Student: A phenylalanine sits on a helix of the bacterial transcriptional repressor NrdR, in a site that mixes hydrophobic and charged side chains. I have a 93-residue minibinder designed against that site.

The target sequence is: MVVTTRCGVMKCPFCANDETSVLESRVSEDGQSLRRRRECDKCQKRFTTFERVEGPTIFVIKRDGSRQPFDRRKIISGTVKSFDKRPVSVEAITQLADDVEREVRRKEVSEITSRAIGKMVLKRLKAIDKVTWLRFASVYFELNDINEFEKLIDKLSS

The starting binder is: DEDEEPKELYKKFPSRKSFLRYLAEILFDILLAVLKHPSPGKAKEIDELVDEIIALYNVIRKAYKADSLTLEEAIEYLRRLYRIIEKAEKLLA

Predicted complex (target, then binder):
Amino acid sequence: MVVTTRCGVMKCPFCANDETSVLESRVSEDGQSLRRRRECDKCQKRFTTFERVEGPTIFVIKRDGSRQPFDRRKIISGTVKSFDKRPVSVEAITQLADDVEREVRRKEVSEITSRAIGKMVLKRLKAIDKVTWLRFASVYFELNDINEFEKLIDKLSS
Amino acid sequence: DEDEEPKELYKKFPSRKSFLRYLAEILFDILLAVLKHPSPGKAKEIDELVDEIIALYNVIRKAYKADSLTLEEAIEYLRRLYRIIEKAEKLLA
Repeated sequence: MVVTTRCGVMKCPFCANDETSVLESRVSEDGQSLRRRRECDKCQKRFTTFERVEGPTIFVIKRDGSRQPFDRRKIISGTVKSFDKRPVSVEAITQLADDVEREVRRKEVSEITSRAIGKMVLKRLKAIDKVTWLRFASVYFELNDINEFEKLIDKLSS
Repeated sequence: DEDEEPKELYKKFPSRKSFLRYLAEILFDILLAVLKHPSPGKAKEIDELVDEIIALYNVIRKAYKADSLTLEEAIEYLRRLYRIIEKAEKLLA
């Protein structure tokens, strides 16, 4: 615990003063992120900071062969349309993205396909909302064929 | 004449498997349309409709694999399909 005694204090995003006070700290349930509510000692404005473990960069290989850095926020944005008008909380969507990121990082790889990530998302959507799962799966499998619909229905039942 | 139209439609198919495939393809098209067009404030009705579509599809699949279908079953499956179409039209309107 020694090593990283500190690198410095977060500067106020409003006035750049480097003396801020922590009003509240909450550690996430898995212990991997830390939320702090801060107040600037100079301008008295309040802001929230988040700390997470920075992992090695993982690249996502898209269907067209291009590569993008892994970004958990793209999981959220990529599922949002499937949740449209569904009774699913923002917290459940955020937890889904955290769970998928954890699974990706656990594989200890430098590259992963977007298809593999989509499978991880599908696995978790099934327990959250059946219609959302079906919407996402219909796009993920590119359903044009009733035989693929049959496979989809079989996966929903298992 | 409540059964005449479904009965006459069923008779136009050369086999019971071709009829069952026709129904399954219509159900697939309806499901995709319902999934792609969310309706505000109708989550429960969409849940129920999706369940009805899947239930009818599973019955059709069983009949297809068994190569078994009575006229009465064919009329019933068409009647269920008509109800699904009507509900889908209301939701997608």

Tutor: That residue is the target's F149, and the binder meets the site mainly through its second and third helices. All structures and binding outcomes here are computational estimates, and none has been measured. Each mutant is compared with the parent sequence, meaning the best design so far.

Student: What does F28→E do in the binder's second helix?

Tutor: It is expected to reduce affinity. F28 lies against the target's L143, N144, D145 and F149, whereas the mutant has no reliable pose. A carboxylate probably suits neither the hydrophobic neighbours nor the acidic D145.

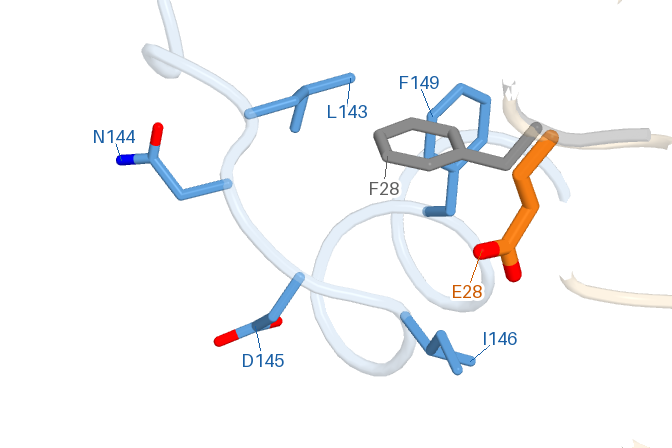
F28→E is shown near the target's L143, D145 and F149, with the old side chain gray, the new one orange and target residues blue. Here and below, any dashes link polar atoms that lie close in one sampled model; some don't hold up in repeat predictions, and the text doesn't count them.

Student: And Y57→I, in the third helix?

Tutor: The modelled interface deteriorates. Tyrosine rests on the target's F149 and E150, but with isoleucine the binder cannot be placed confidently. A short, branched side chain may be a poor substitute for a flat ring.

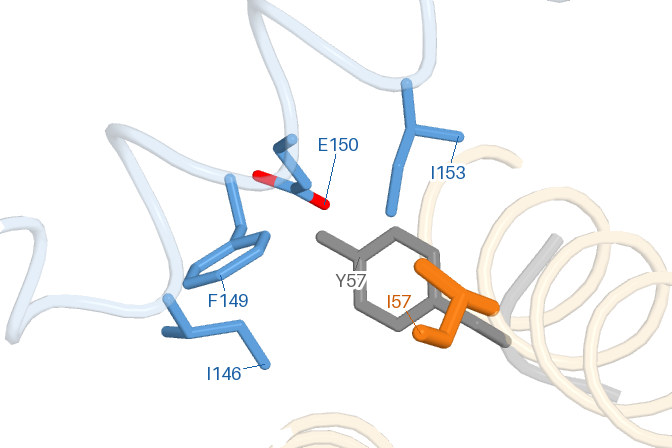
Y57→I is shown with the target's I146, F149, E150 and I153.

Student: What about R61→L, one turn along?

Tutor: That is expected to reduce affinity, and the docking becomes uncertain. R61 forms salt bridges with the target's E150 and D154, which uncharged leucine cannot make.

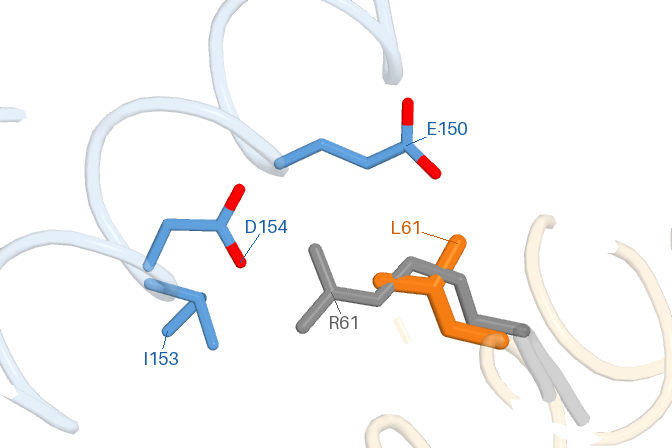
R61→L is shown beside the target's E150 and D154.

Student: How does L31→Y fare in the second helix?

Tutor: The modelled interface deteriorates. L31 touches the target's F149, while the tyrosine mutant yields no trustworthy arrangement. Its bulk or its polar hydroxyl could be responsible, but this mutant alone cannot tell us which.

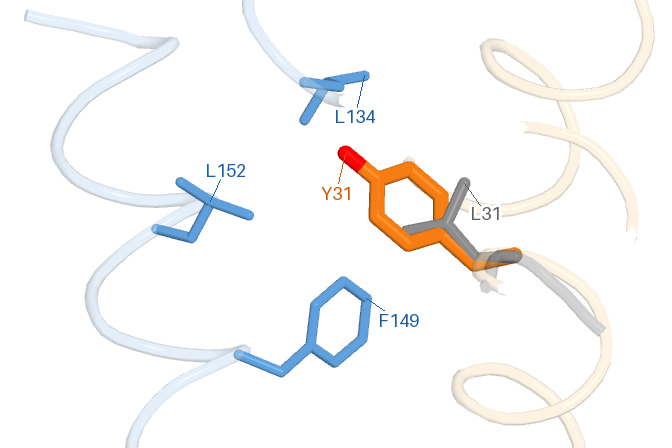
L31→Y is laid onto the earlier design's pose, near the target's L134, F149 and L152.

Student: Could Y57→R pair with the target's E150?

Tutor: The edit is expected to reduce affinity, and no dependable pose emerges to show such a pair. A flexible, charged chain presumably covers the target's F149 less well than the ring does.

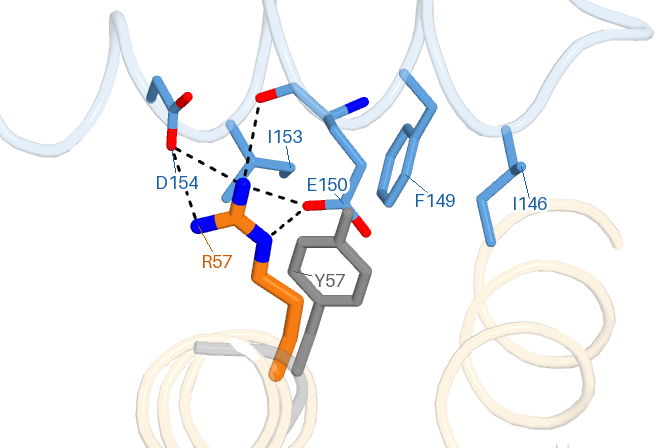
Y57→R is shown with the target's F149, E150 and D154.

Student: What happens with F28→V?

Tutor: The modelled interface deteriorates, leaving the binder's placement in doubt. Valine is hydrophobic but probably too short to span the target's L143 and F149 as phenylalanine does.

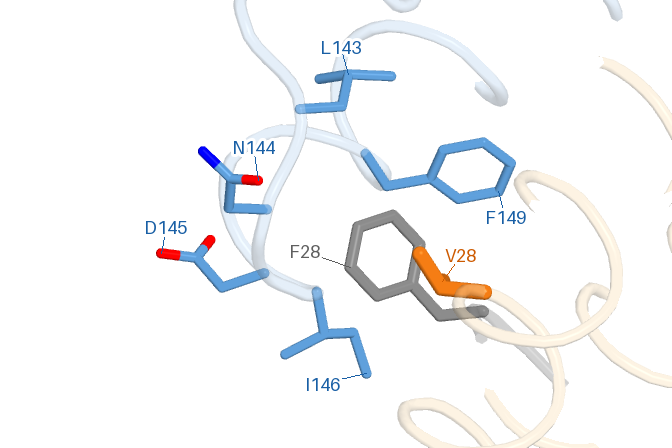
F28→V is shown near the target's L143, D145 and F149.

Student: And D51→L, in the third helix?

Tutor: It is expected to reduce affinity. Aspartate forms a salt bridge with the target's K130, and leucine offers that lysine no countercharge. This may explain why the mutant lacks a convincing pose.

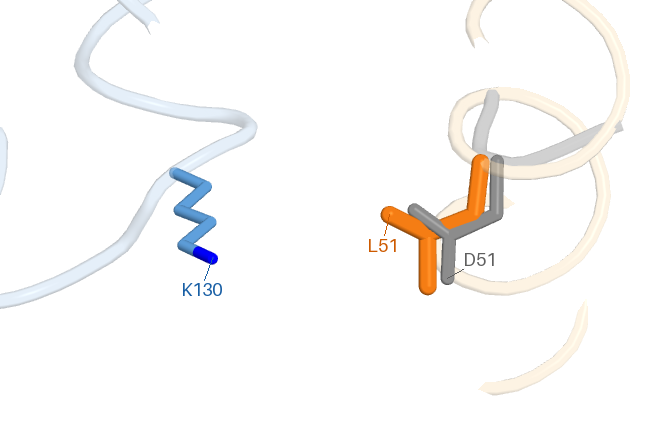
D51→L is shown opposite the target's K130.

Student: What does Y57→H give?

Tutor: Predicted affinity is about unchanged, so the parent sequence stays. Histidine keeps the contacts with the target's F149 and E150 and adds I146 and I153, while the binder's A24 also reaches I146. However, the binder's R61 and K65 lose their salt bridges to E150, with R61 hydrogen-bonding to its backbone instead. The gains and losses may cancel.

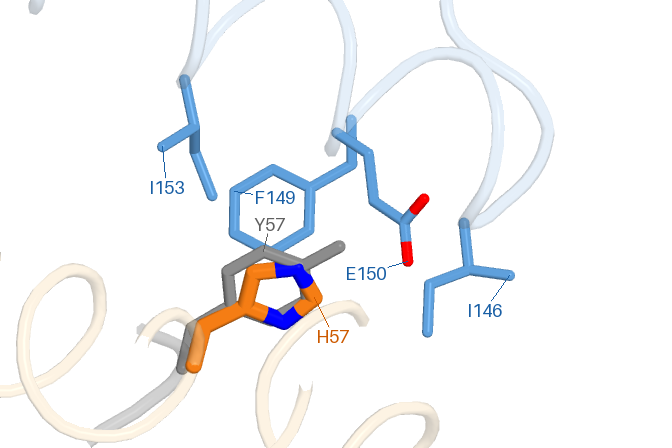
Y57→H is shown among the target's I146, F149, E150 and I153.

Student: The binder's D47 is close to the target's D129, a like charge. What about D47→L?

Tutor: The modelled interface deteriorates, with no secure pose. D47 also forms a salt bridge with the target's R86, and that attraction seems to matter more than the nearby repulsion.

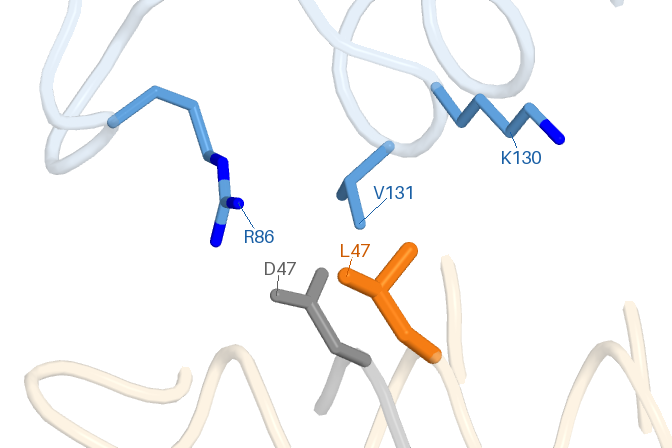
D47→L is shown with the target's R86, K130 and V131.

Student: How does L31→F compare?

Tutor: It is expected to enhance affinity greatly, and this mutant becomes the parent sequence. Where leucine touches only the target's F149, phenylalanine also reaches L134 and L152, and the binder's L32 gains contact with L143. The ring appears to fill a hydrophobic hollow. Tyrosine's trouble here is therefore more likely its hydroxyl, which is costly to bury, than its ring.

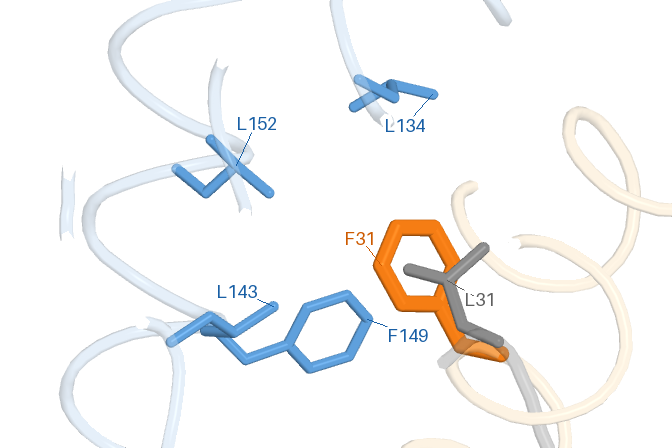
L31→F is shown with the target's L134, L143, F149 and L152.

Student: With F31 in place, what does Y57→F do?

Tutor: The modelled interface improves, and the edit joins the parent sequence. In this background, both rings contact the target's I146, F149, E150 and I153, so the contacts do not explain the gain. Perhaps this largely hydrophobic patch prefers a ring without a hydroxyl.

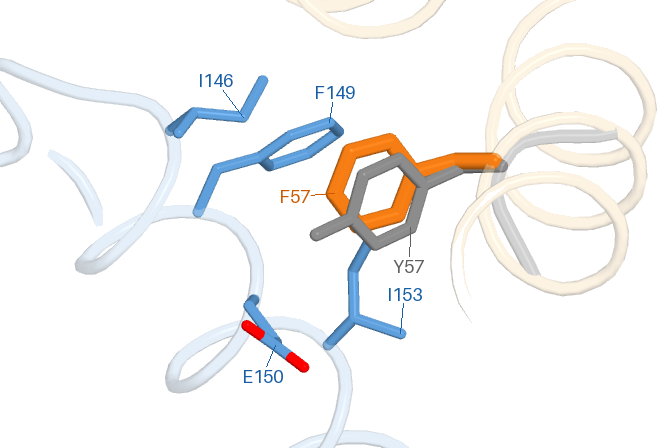
Y57→F is shown against the target's I146, F149, E150 and I153.

Student: And N58→W, next door?

Tutor: That is expected to reduce affinity. Asparagine only grazes the target's I153. Tryptophan settles against I153 and D154, but the binder's F57 loses its own contact with I153, suggesting that the large ring crowds a useful neighbour.

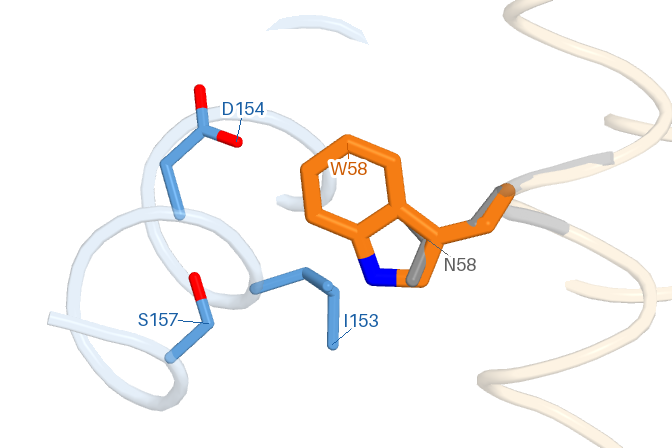
N58→W is shown near the target's I153, D154 and S157.

Student: What is the outcome of F28→L?

Tutor: The modelled interface holds about level, and the parent sequence keeps F28. Leucine retains the target's L143, D145 and F149, exchanging N144 for I146. Sufficient hydrophobic reach seems to matter more than aromaticity, although valine and glutamate were judged in the starting background.

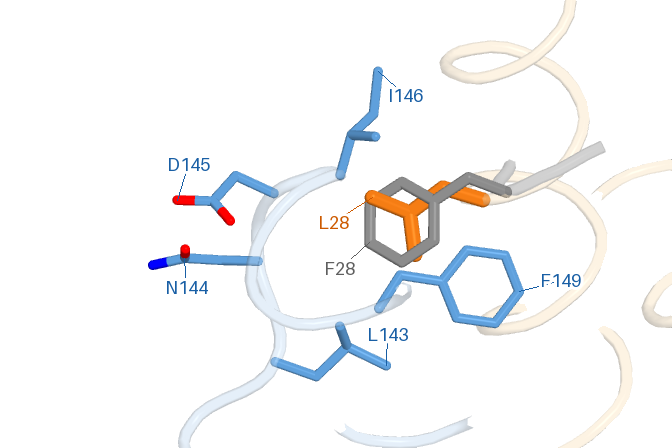
F28→L is shown with the target's L143, D145, I146 and F149.

Student: What if we make F31→L while keeping F57?

Tutor: The modelled interface deteriorates sharply. Position 31 loses the target's L134 and L152, keeping only F149, and the binder's L32 parts from L143. F57 evidently cannot make up for the missing ring.

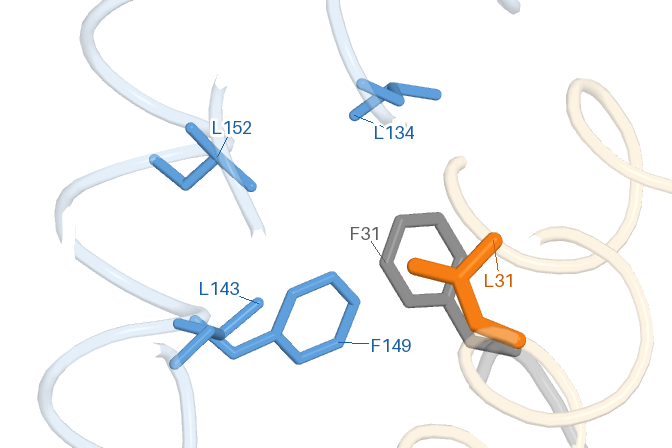
F31→L is shown with the target's L134, L143, F149 and L152.

Student: How about A43→D, early in the third helix?

Tutor: It is expected to reduce affinity substantially. Alanine sits against the target's P87 and makes a backbone hydrogen bond with R86. Aspartate keeps the P87 contact and gains a salt bridge with R86, but the hydrogen bond goes. A larger, charged side chain may disturb the close fit to this loop.

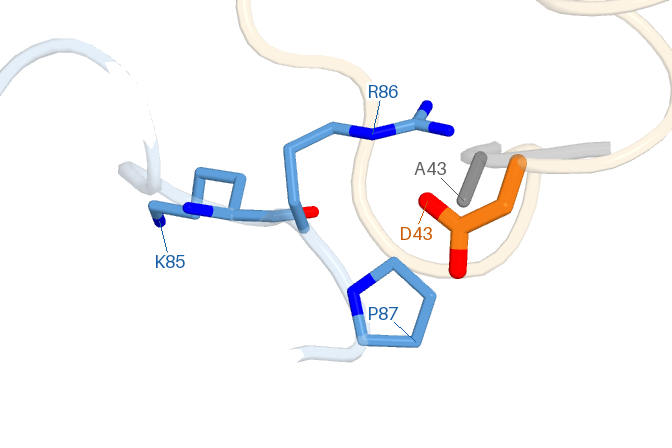
A43→D is shown beside the target's K85, R86 and P87.

Student: And R21→Y, in the second helix?

Tutor: Predicted affinity hardly moves, so the edit is not kept. Tyrosine lies against the target's I146, which arginine merely brushes, but the binder's A24 loses I146 and its L32 loses L143. It looks like a trade of contacts with no net benefit.

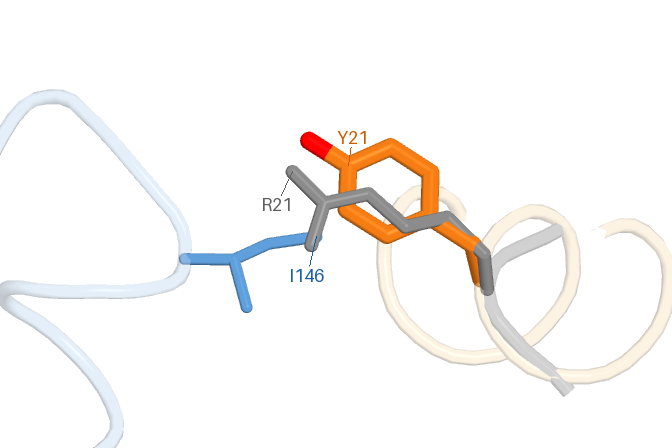
R21→Y is shown next to the target's I146.

Student: What does P40→A do in the loop between those helices?

Tutor: The modelled interface is much the same, and P40 stays. Either residue touches the target's K85, so proline's rigidity seems dispensable. The binder's L32 again loses L143, which suggests that this contact contributes little.

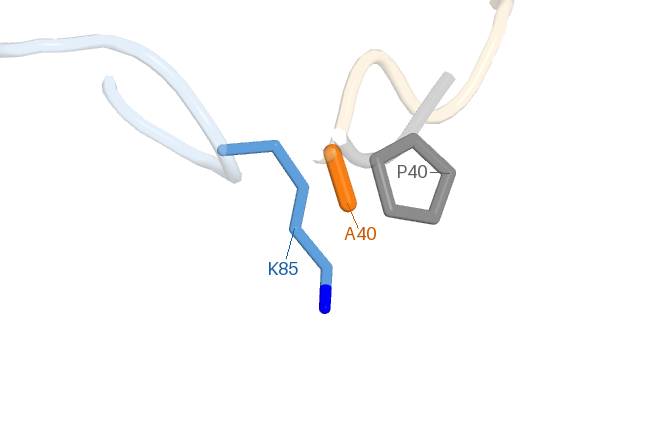
P40→A is shown beside the target's K85.

Student: Which design comes out best overall?

Tutor: The one carrying L31→F and Y57→F. It is expected to enhance affinity greatly over the start, and its interface is predicted with confidence.

Its sequence is: DEDEEPKELYKKFPSRKSFLRYLAEILFDIFLAVLKHPSPGKAKEIDELVDEIIALFNVIRKAYKADSLTLEEAIEYLRRLYRIIEKAEKLLA

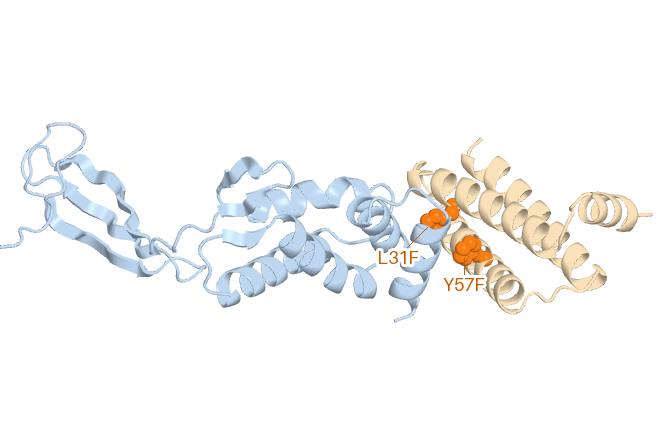
The whole final complex is shown with the target pale blue, the binder pale orange and the side chains that differ from the start as orange spheres.

Student: So what does this target want from a binder?

Tutor: The predictions favor hydrophobic side chains gathered around the target's F149. Binder position 31 shows the largest gain, with phenylalanine also reaching the target's L134 and L152. Position 57 prefers a ring, with phenylalanine the best of those tried, and position 28 takes phenylalanine or leucine.

Around that core, they favor keeping complementary charges: the binder's D47 with the target's R86, D51 with K130, and R61 with E150 and D154. A small alanine suits position 43, against the target's loop, while positions 21 and 40 tolerate the changes tried.

They argue against tyrosine or leucine at 31, valine or glutamate at 28, isoleucine or arginine at 57, and leucine in place of those charged residues. Tryptophan at 58 and aspartate at 43 are also disfavored, as each gains a contact at the expense of an existing one.